# Side-chain recognition between a minibinder and a DUF29 protein

The target was a DUF29 domain-containing protein from an unclassified Pleurocapsa, possibly one domain of the full protein.

Target sequence: MGNSKNVDQIDRDYIGWLEEQTNKLKSRSFSELDIHNLVEVLETLIRNEKSEIRNLIYQILVNFLLIDYWQEESSSQDYWREEIDNFQYQLSNKMTTNLKNLLDQELNNIYAKARRSAMRISKIENDRFPQQCPYSLAEILDNT

The starting design was a helical minibinder of 79 residues.

Starting sequence: MSLLDILLDGLRDAVRDGYPDEDIDNLATLARTAASVYYIQSKDPEEAFDSLDEILNYYADELKEYGFDVDFSAFEDDN

Predicted structure:
């Protein structure tokens, strides 16, 4: 009953529920905490932070690939550079030292997705786009 | 005071005040999850940890001084 009751409140009034949980922490009413849903909220925050950063890196990589390896499409070059500047600015505001260390290990997976997208956008299916990421995370973060 | 600090203080109080084991285990799970948020959000290069386990071990050692000896890895919820 307790878990079901707390789930119903979070579905109906998230801000009110959050304020109530915060007050219970401050007053040390620990037996009344909705621990299961509090953990889920925090885990969702973690997933959302990581997903947002991965998406920004992905979009930067797509535009890098189109600029560097689809030069026949010269009319789009300025657009792709503007997109990179925008995404790099957003990335610089969100990236943290610990996320950078974590995401170094994921760069190859993000790149593989970006490469597939660049192939689809350009309709170039051969090995023109490198199979291994030719960019470092430092280059991706650089917004000069 | 960060959310992690608040939770660790509360966990210490709950252990000291003899809260049920289930409530203590749930608070420890919440504190572990909050440590993961702190790890992801840290912008201070001098506070950078090589891994989440380093953060958890640091706080596990601190809690042990207050009589709380719980293996945070036993409360993982990553299934």
């Amino acid at each position: 009953m307790g878990n079901s009751k707390n789930v119903d409140q979070i579905d109906r009034d998230y801000i009110g529920w959050l304020e109530e949980q915060t007050n219970k922490l401050k007053s040390r009413s620990f037996s009344e905490l909705d621990i299961h849903n509090l953990v889920e909220v925090l885990e969702t925050l973690i997933r959302n932070e990581k997903s947002e950063i991965r998406n920004l890196i992905y979009q930067i990589l797509v535009n890098f690939l189109l600029i560097d390896y689809w030069q026949e499409e010269s009319s789009s070059q300025d657009y792709w550079r503007e997109e990179i500047d925008n995404f790099q600015y957003q990335l610089s505001n969100k990236m943290t030292t610990n996320l950078k260390n974590l995401l170094d290990q994921e760069l190859n997976n993000i790149y593989a997705k970006a490469r597939r997208s660049a192939m689809r956008i350009s309709k170039i299916e051969n090995d023109r786009f490198p199979q291994q990421c030719p960019y470092s995370l430092a280059e991706i973060l650089d917004n000069t | 005071m960060s959310l992690l600090d608040i939770l660790l203080d509360g966990l210490r109080d709950a252990v000291r005040d003899g809260y049920p084991d289930e409530d203590i285990d749930n608070l420890a799970t919440l504190a572990r999850t909050a440590a993961s948020v702190y790890y992801i959000q840290s912008k201070d290069p001098e506070e950078a940890f090589d891994s989440l386990d380093e953060i958890l071990n640091y706080y596990a050692d601190e809690l042990k001084e207050y009589g709380f000896d719980v293996d945070f890895s036993a409360f993982e919820d990553d299934n």

The site was a largely helical surface, where target residues L25, F30, I35, L38, V39, L42, L45 and I46 formed a nonpolar stretch bordered by charged and polar groups. The binder laid its second helix along this stretch, with its first helix near target L25 and R28. All structures and outcomes here were computed, and none was tested by experiment.

Each round made one or two changes to the current lead, the best binder up to that point.

## Round 1: D23->T

Binder D23, in helix 2, only grazed target S31. According to the prediction, the D23->T variant bound worse than the starting design, which remained the lead. The variant could not be placed reliably on the target, and so slight an original contact did not explain the loss.

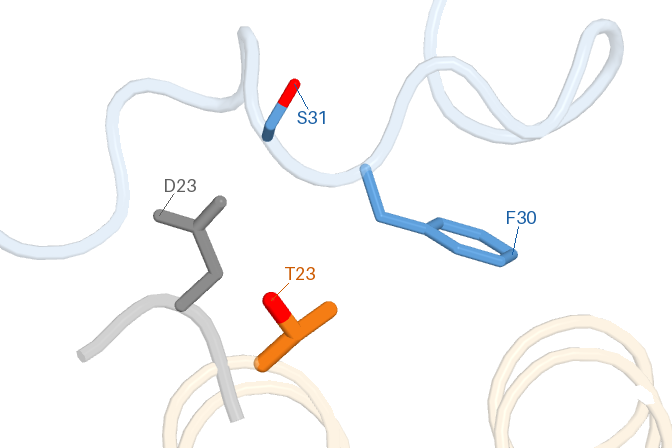
D23->T is shown near target F30 and S31, with the old side chain gray, the new one orange and target residues blue. Dashes in these pictures mark polar contacts in a single prediction; some don't hold up in repeat predictions, and the text doesn't count them.

## Round 2: G10->A and F49->K

Binder G10, in helix 1, brushed target R28 and F30, while binder F49, in helix 3, had no lasting contact. The pair was a probable improvement and became the current lead.

A10 rested against target F30, binder D9 gained a salt bridge to target R28, and K49 stayed clear of the target. Alanine may have steadied the helix and supplied a small nonpolar contact, but neither change was tested alone.

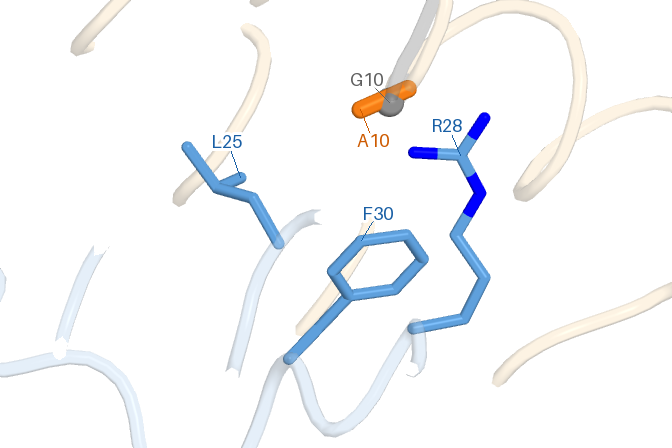
G10->A is shown with target L25, R28 and F30, the old binder overlaid on the new pose.

## Round 3: I40->G and Q41->E

In helix 2, binder I40 lay against target E49, and Q41 had no consistent partner. Together the changes were predicted to reduce affinity and were dropped.

No dependable pose emerged. Glycine removed a nonpolar side chain and could have loosened the helix, while glutamate might have repelled target E49. Either could have been responsible.

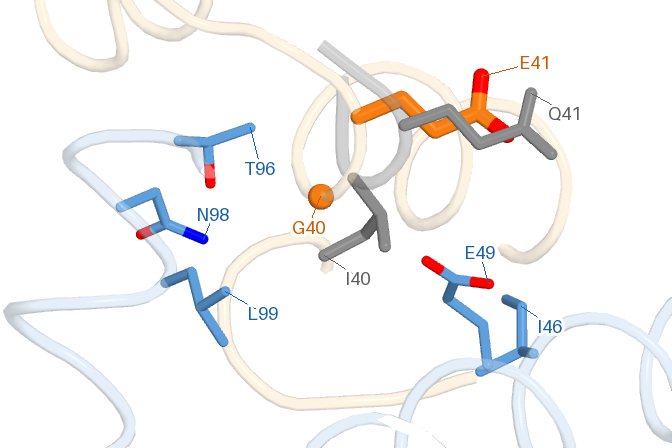
I40->G and Q41->E are shown with target I46, E49, T96, N98 and L99.

## Round 4: D78->L

Binder D78, in the C-terminal tail, made only glancing contact with target N101. Placed in the current lead, D78->L shifted predicted binding strongly for the better and was kept.

The backbone of L78 formed a hydrogen bond to target K50, although the bridge from binder D9 to target R28 disappeared. Because a backbone bond needs no particular side chain, leucine probably acted indirectly, letting the tail settle where a charged aspartate had not.

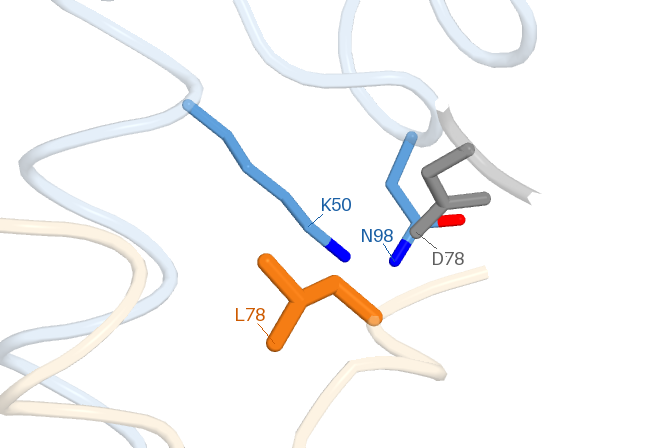
D78->L is shown with target K50 and N98, the old binder overlaid on the new pose.

## Round 5: D23->I

Binder D23 now leaned on target F30. The model suggested that D23->I left affinity about where it was, and the lead stood. Isoleucine met the same ring, so a more hydrophobic partner apparently offered little extra here.

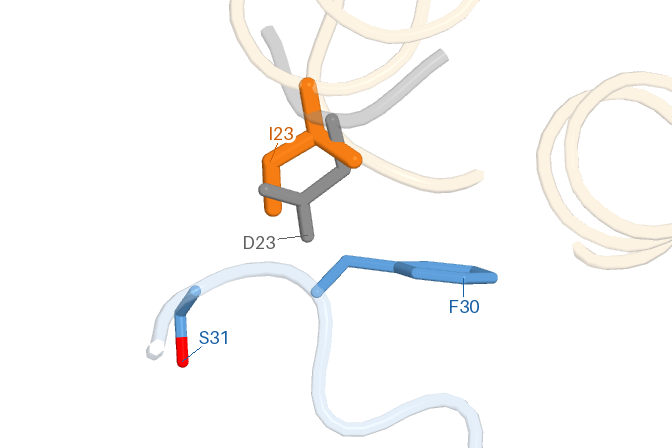
D23->I is shown with target F30 and S31.

## Round 6: D23->Y and Q41->M

Binder D23 touched target F30, and binder Q41 now touched target E49. The double variant was predicted to be a worse binder than the current lead and was set aside.

Y23 reached target F30 and S31, and M41 reached target I46 and E49. Binder Y39 and I40 gained contacts around target T96, N98 and L99, but binder V37 lost target L45, I40 lost target E49, and the tail's bond to target K50 vanished. One or both larger side chains may have shifted the binder's seating.

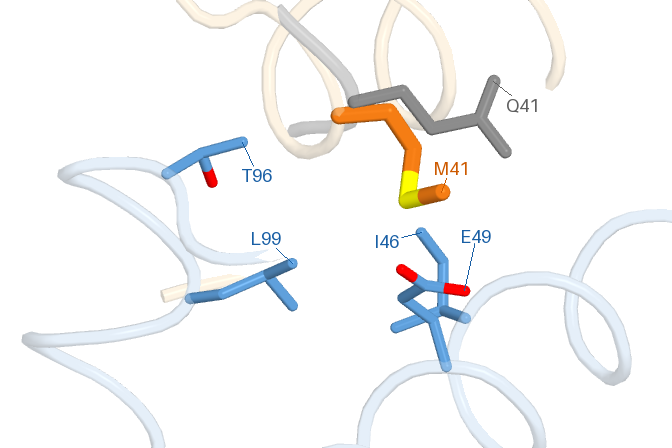
Q41->M is shown with target I46, E49, T96 and L99, the old binder overlaid on the new pose.

## Round 7: I40->N and K43->H

Binder I40 sat against target I46 and E49, while binder K43, in the following loop, skimmed target N93. The prediction had this variant binding worse than the current lead, which was retained.

H43 met target K94 and hydrogen-bonded to the backbone of target M95, but N40 kept only target I46, and the tail again released target K50. A polar amide may have suited this partly nonpolar spot poorly, though the histidine's share was unknown.

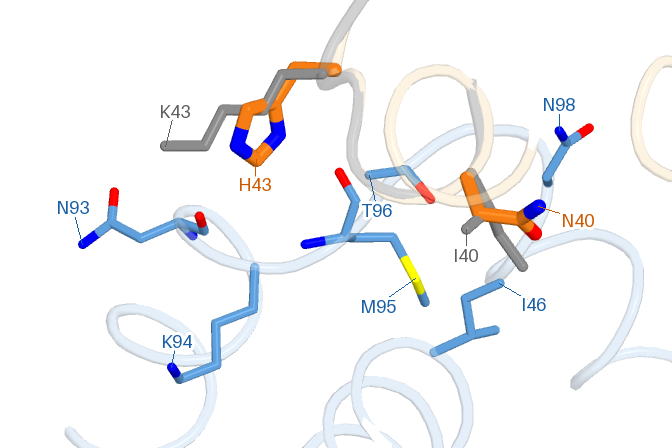
I40->N and K43->H are shown with target I46, N93, K94, M95, T96 and N98, the old binder overlaid on the new pose.

## Round 8: V37->I

Binder V37, in helix 2, nestled among target L42, L45 and I46. V37->I was a probable impairment, and a large one, so valine stayed.

I37 held target L42 and I46 but no longer reached L45. Isoleucine is only one carbon larger, which suggested a snug site with little room to spare.

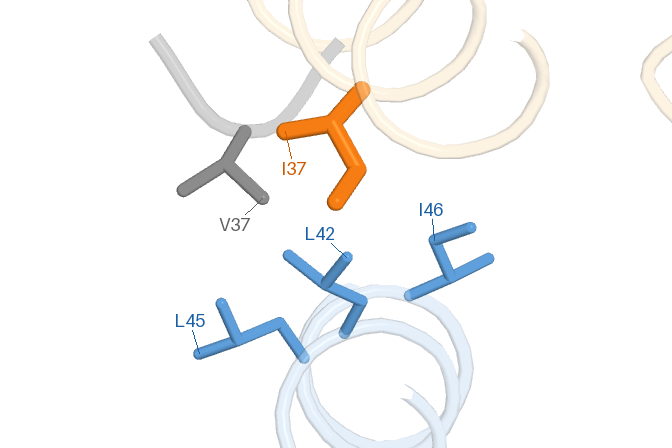
V37->I is shown with target L42, L45 and I46.

## Round 9: D61->S

Binder D61, in helix 3, had no persistent contact with the target. D61->S was predicted to roughly preserve affinity and was not adopted. Serine likewise found no partner, as suited a position outside the interface.

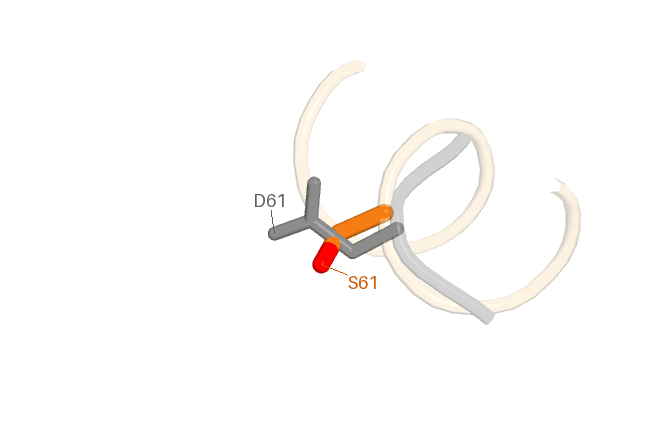
D61->S is shown with no target residue near enough to draw.

## Round 10: T33->L

Binder T33, in helix 2, touched target L42. T33->L shifted modelled binding favorably and entered the current lead.

L33 spanned target V39, L42 and E43, and binder I40 picked up target L99. The longer, nonpolar and flexible side chain probably filled space that threonine had left open, and leucine also favors a helix more than threonine does.

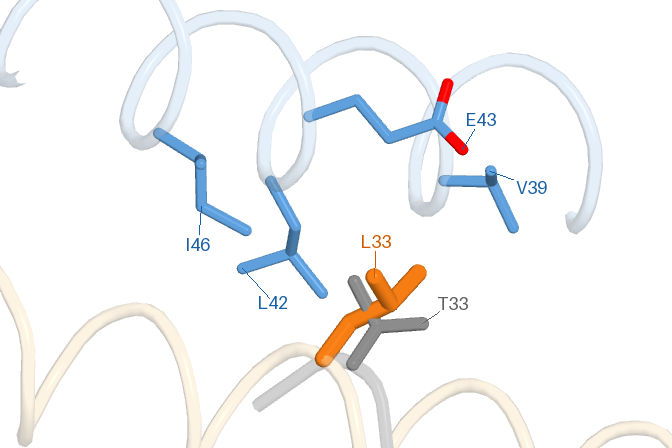
T33->L is shown with target V39, L42, E43 and I46.

## Round 11: L33->Y

Binder L33 covered target V39, L42 and E43. The model suggested that L33->Y left affinity lower than before, so leucine remained.

Y33 kept all three partners and added a hydrogen bond to target E43. Elsewhere, binder L30, Y39 and I40 lost target V39, T96 and L99, respectively, while new contacts formed with target M95. The rigid ring may have nudged the helix out of place.

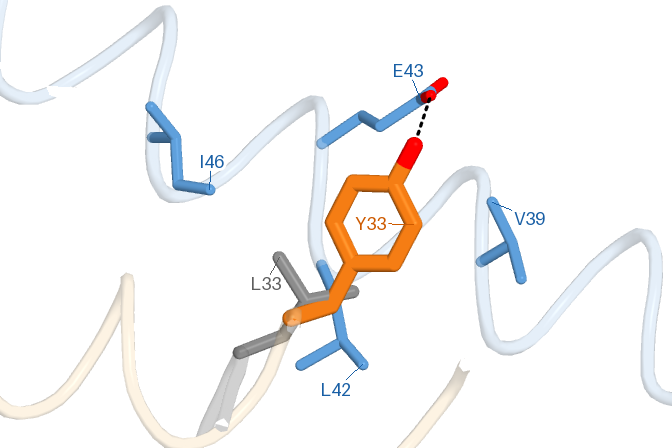
L33->Y is shown with target V39, L42, E43 and I46.

## Round 12: L27->V and V37->I

In helix 2, binder L27 touched target F30, and V37 touched target L42, L45 and I46. This variant was a worse binder in the prediction and was discarded.

Both new residues kept the old partners, including target L45, so the contacts did not explain the decline. Isoleucine was suspect after round 8, but the effect of V27 could not be separated.

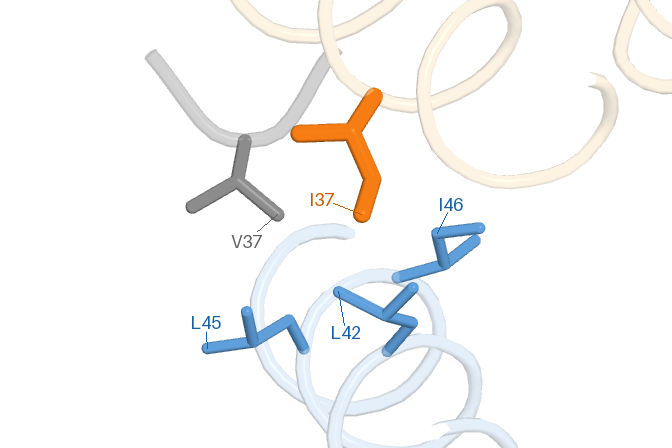
V37->I is shown with target L42, L45 and I46.

## Round 13: K43->L

Binder K43 made marginal contact with target N93. According to the prediction, K43->L bound worse than the current lead, and lysine was kept.

L43 pressed more fully against target N93. A hydrocarbon side chain may have been a poor match for this polar edge, but the contacts gave no firm reason.

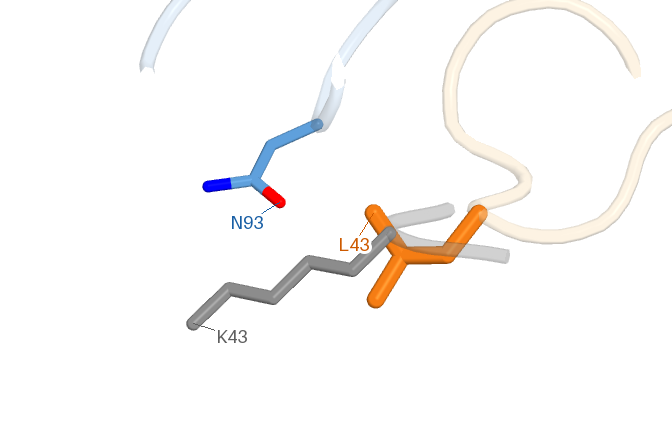
K43->L is shown with target N93.

## Round 14: L7->A and I40->L

Binder L7, in helix 1, rested on target L25, and binder I40 on target I46, E49 and L99. The pair was a probable impairment and went no further.

A7 lost hold of the target, L40 lost target L99, and binder L30 gained target L25 while giving up V39. Binder L3 and I6 also found new partners. Thinner packing at either changed position could have caused the decline.

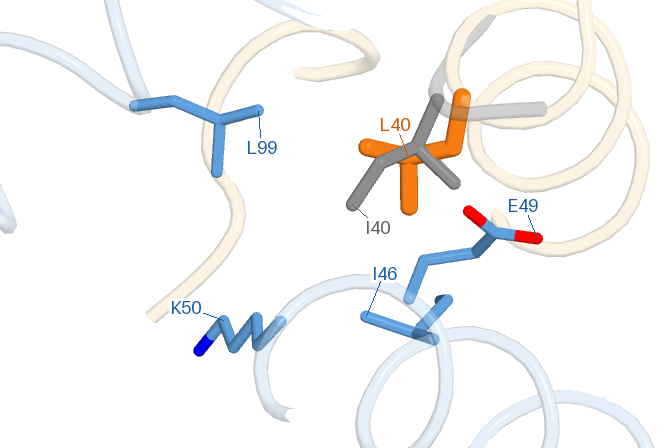
I40->L is shown with target I46, E49, K50 and L99.

## Round 15: L30->I

Binder L30, in helix 2, lay over target L38 and V39. L30->I was expected to leave affinity essentially intact, and the lead did not change. I30 kept target L38 and exchanged V39 for I35, apparently trading one nonpolar contact for a comparable one.

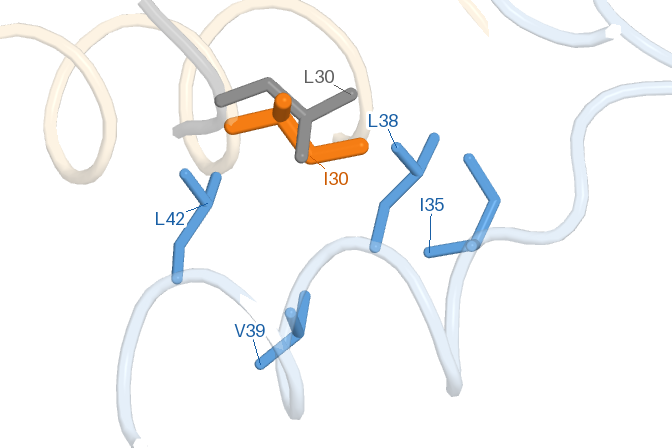
L30->I is shown with target I35, L38, V39 and L42.

## Round 16: N79->D

Binder N79, the last residue, lightly brushed target K50, N98 and L102. N79->D shifted predicted binding unfavorably and was dropped.

D79 stayed in faint contact with target K50 and L102 but formed no salt bridge with the lysine. An extra charge without a firm partner may have been costly, though such light contacts settled little.

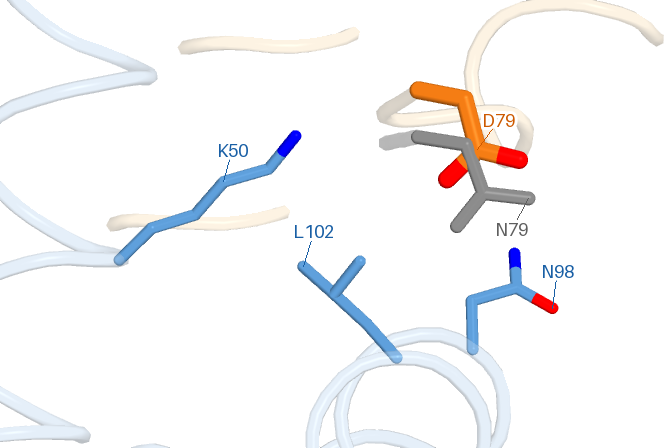
N79->D is shown with target K50, N98 and L102.

## Round 17: Y39->T

Binder Y39, late in helix 2, lay against target T96. The model suggested that Y39->T lowered affinity, and tyrosine stayed.

T39 scarcely reached target T96. Binder P45 gained target N93, but binder V37 lost target L42, and I40 lost target I46 and L99. The large ring probably helped seat this end of the helix.

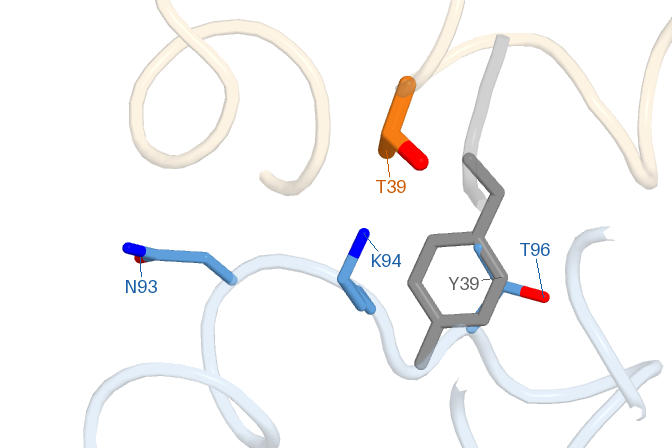
Y39->T is shown with target N93, K94 and T96, the old binder overlaid on the new pose.

## Round 18: L33->F

Binder L33 again started against target V39, L42 and E43. The L33->F variant was predicted to be a far worse binder than the current lead and was rejected.

F33 kept those partners, while binder L78 lost a contact with target L99 and binder N79 gained a backbone hydrogen bond to target K50. As with tyrosine, the ring probably fitted poorly, this time without a hydroxyl to offset the cost.

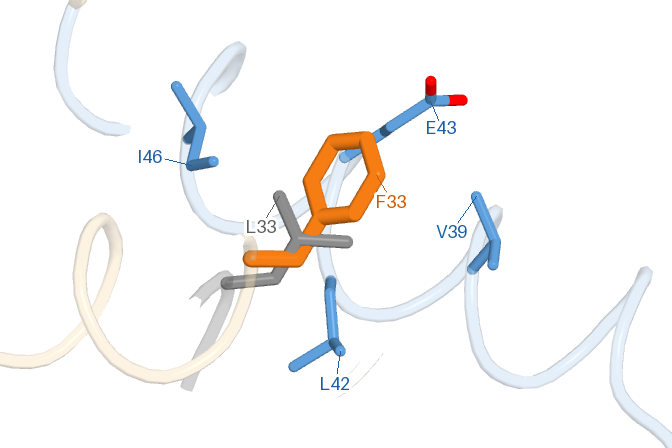
L33->F is shown with target V39, L42, E43 and I46.

## The resulting design

The best design came from round 10 and carried G10->A, T33->L, F49->K and D78->L. Its interface was modelled with confidence, and its predicted binding was far better than that of the start.

Final sequence: MSLLDILLDALRDAVRDGYPDEDIDNLATLARLAASVYYIQSKDPEEAKDSLDEILNYYADELKEYGFDVDFSAFEDLN

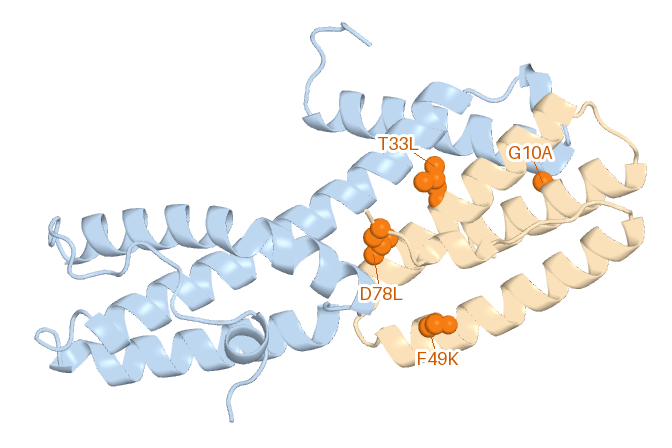
The final complex is shown with the target pale blue, the binder pale orange and the changed side chains as orange spheres.

## What the target favored

The predictions favored aliphatic side chains of closely matched size along binder helix 2: leucine or isoleucine at 30 against target L38, leucine at 33 across target V39, L42 and E43, and valine at 37 among target L42, L45 and I46. Binder I40 lay against target I46, E49 and L99, and every variant replacing it fared worse, though always alongside another change.

At one end, binder A10, A14, Y19, D23 and L27 surrounded target F30, binder I6 and L7 covered target L25, and binder D13 paired with target R28. At the other, the predictions favored tyrosine at 39 against target T96 and leucine at 78, in a tail touching target K50 and L99.

They disfavored aromatic rings at binder position 33, isoleucine at 37, threonine at 23 or 39, leucine at 43 and aspartate at 79. Added contacts or hydrogen bonds often came with weaker predicted binding, so the better guide was whether a side chain fitted without disturbing the rest of the interface.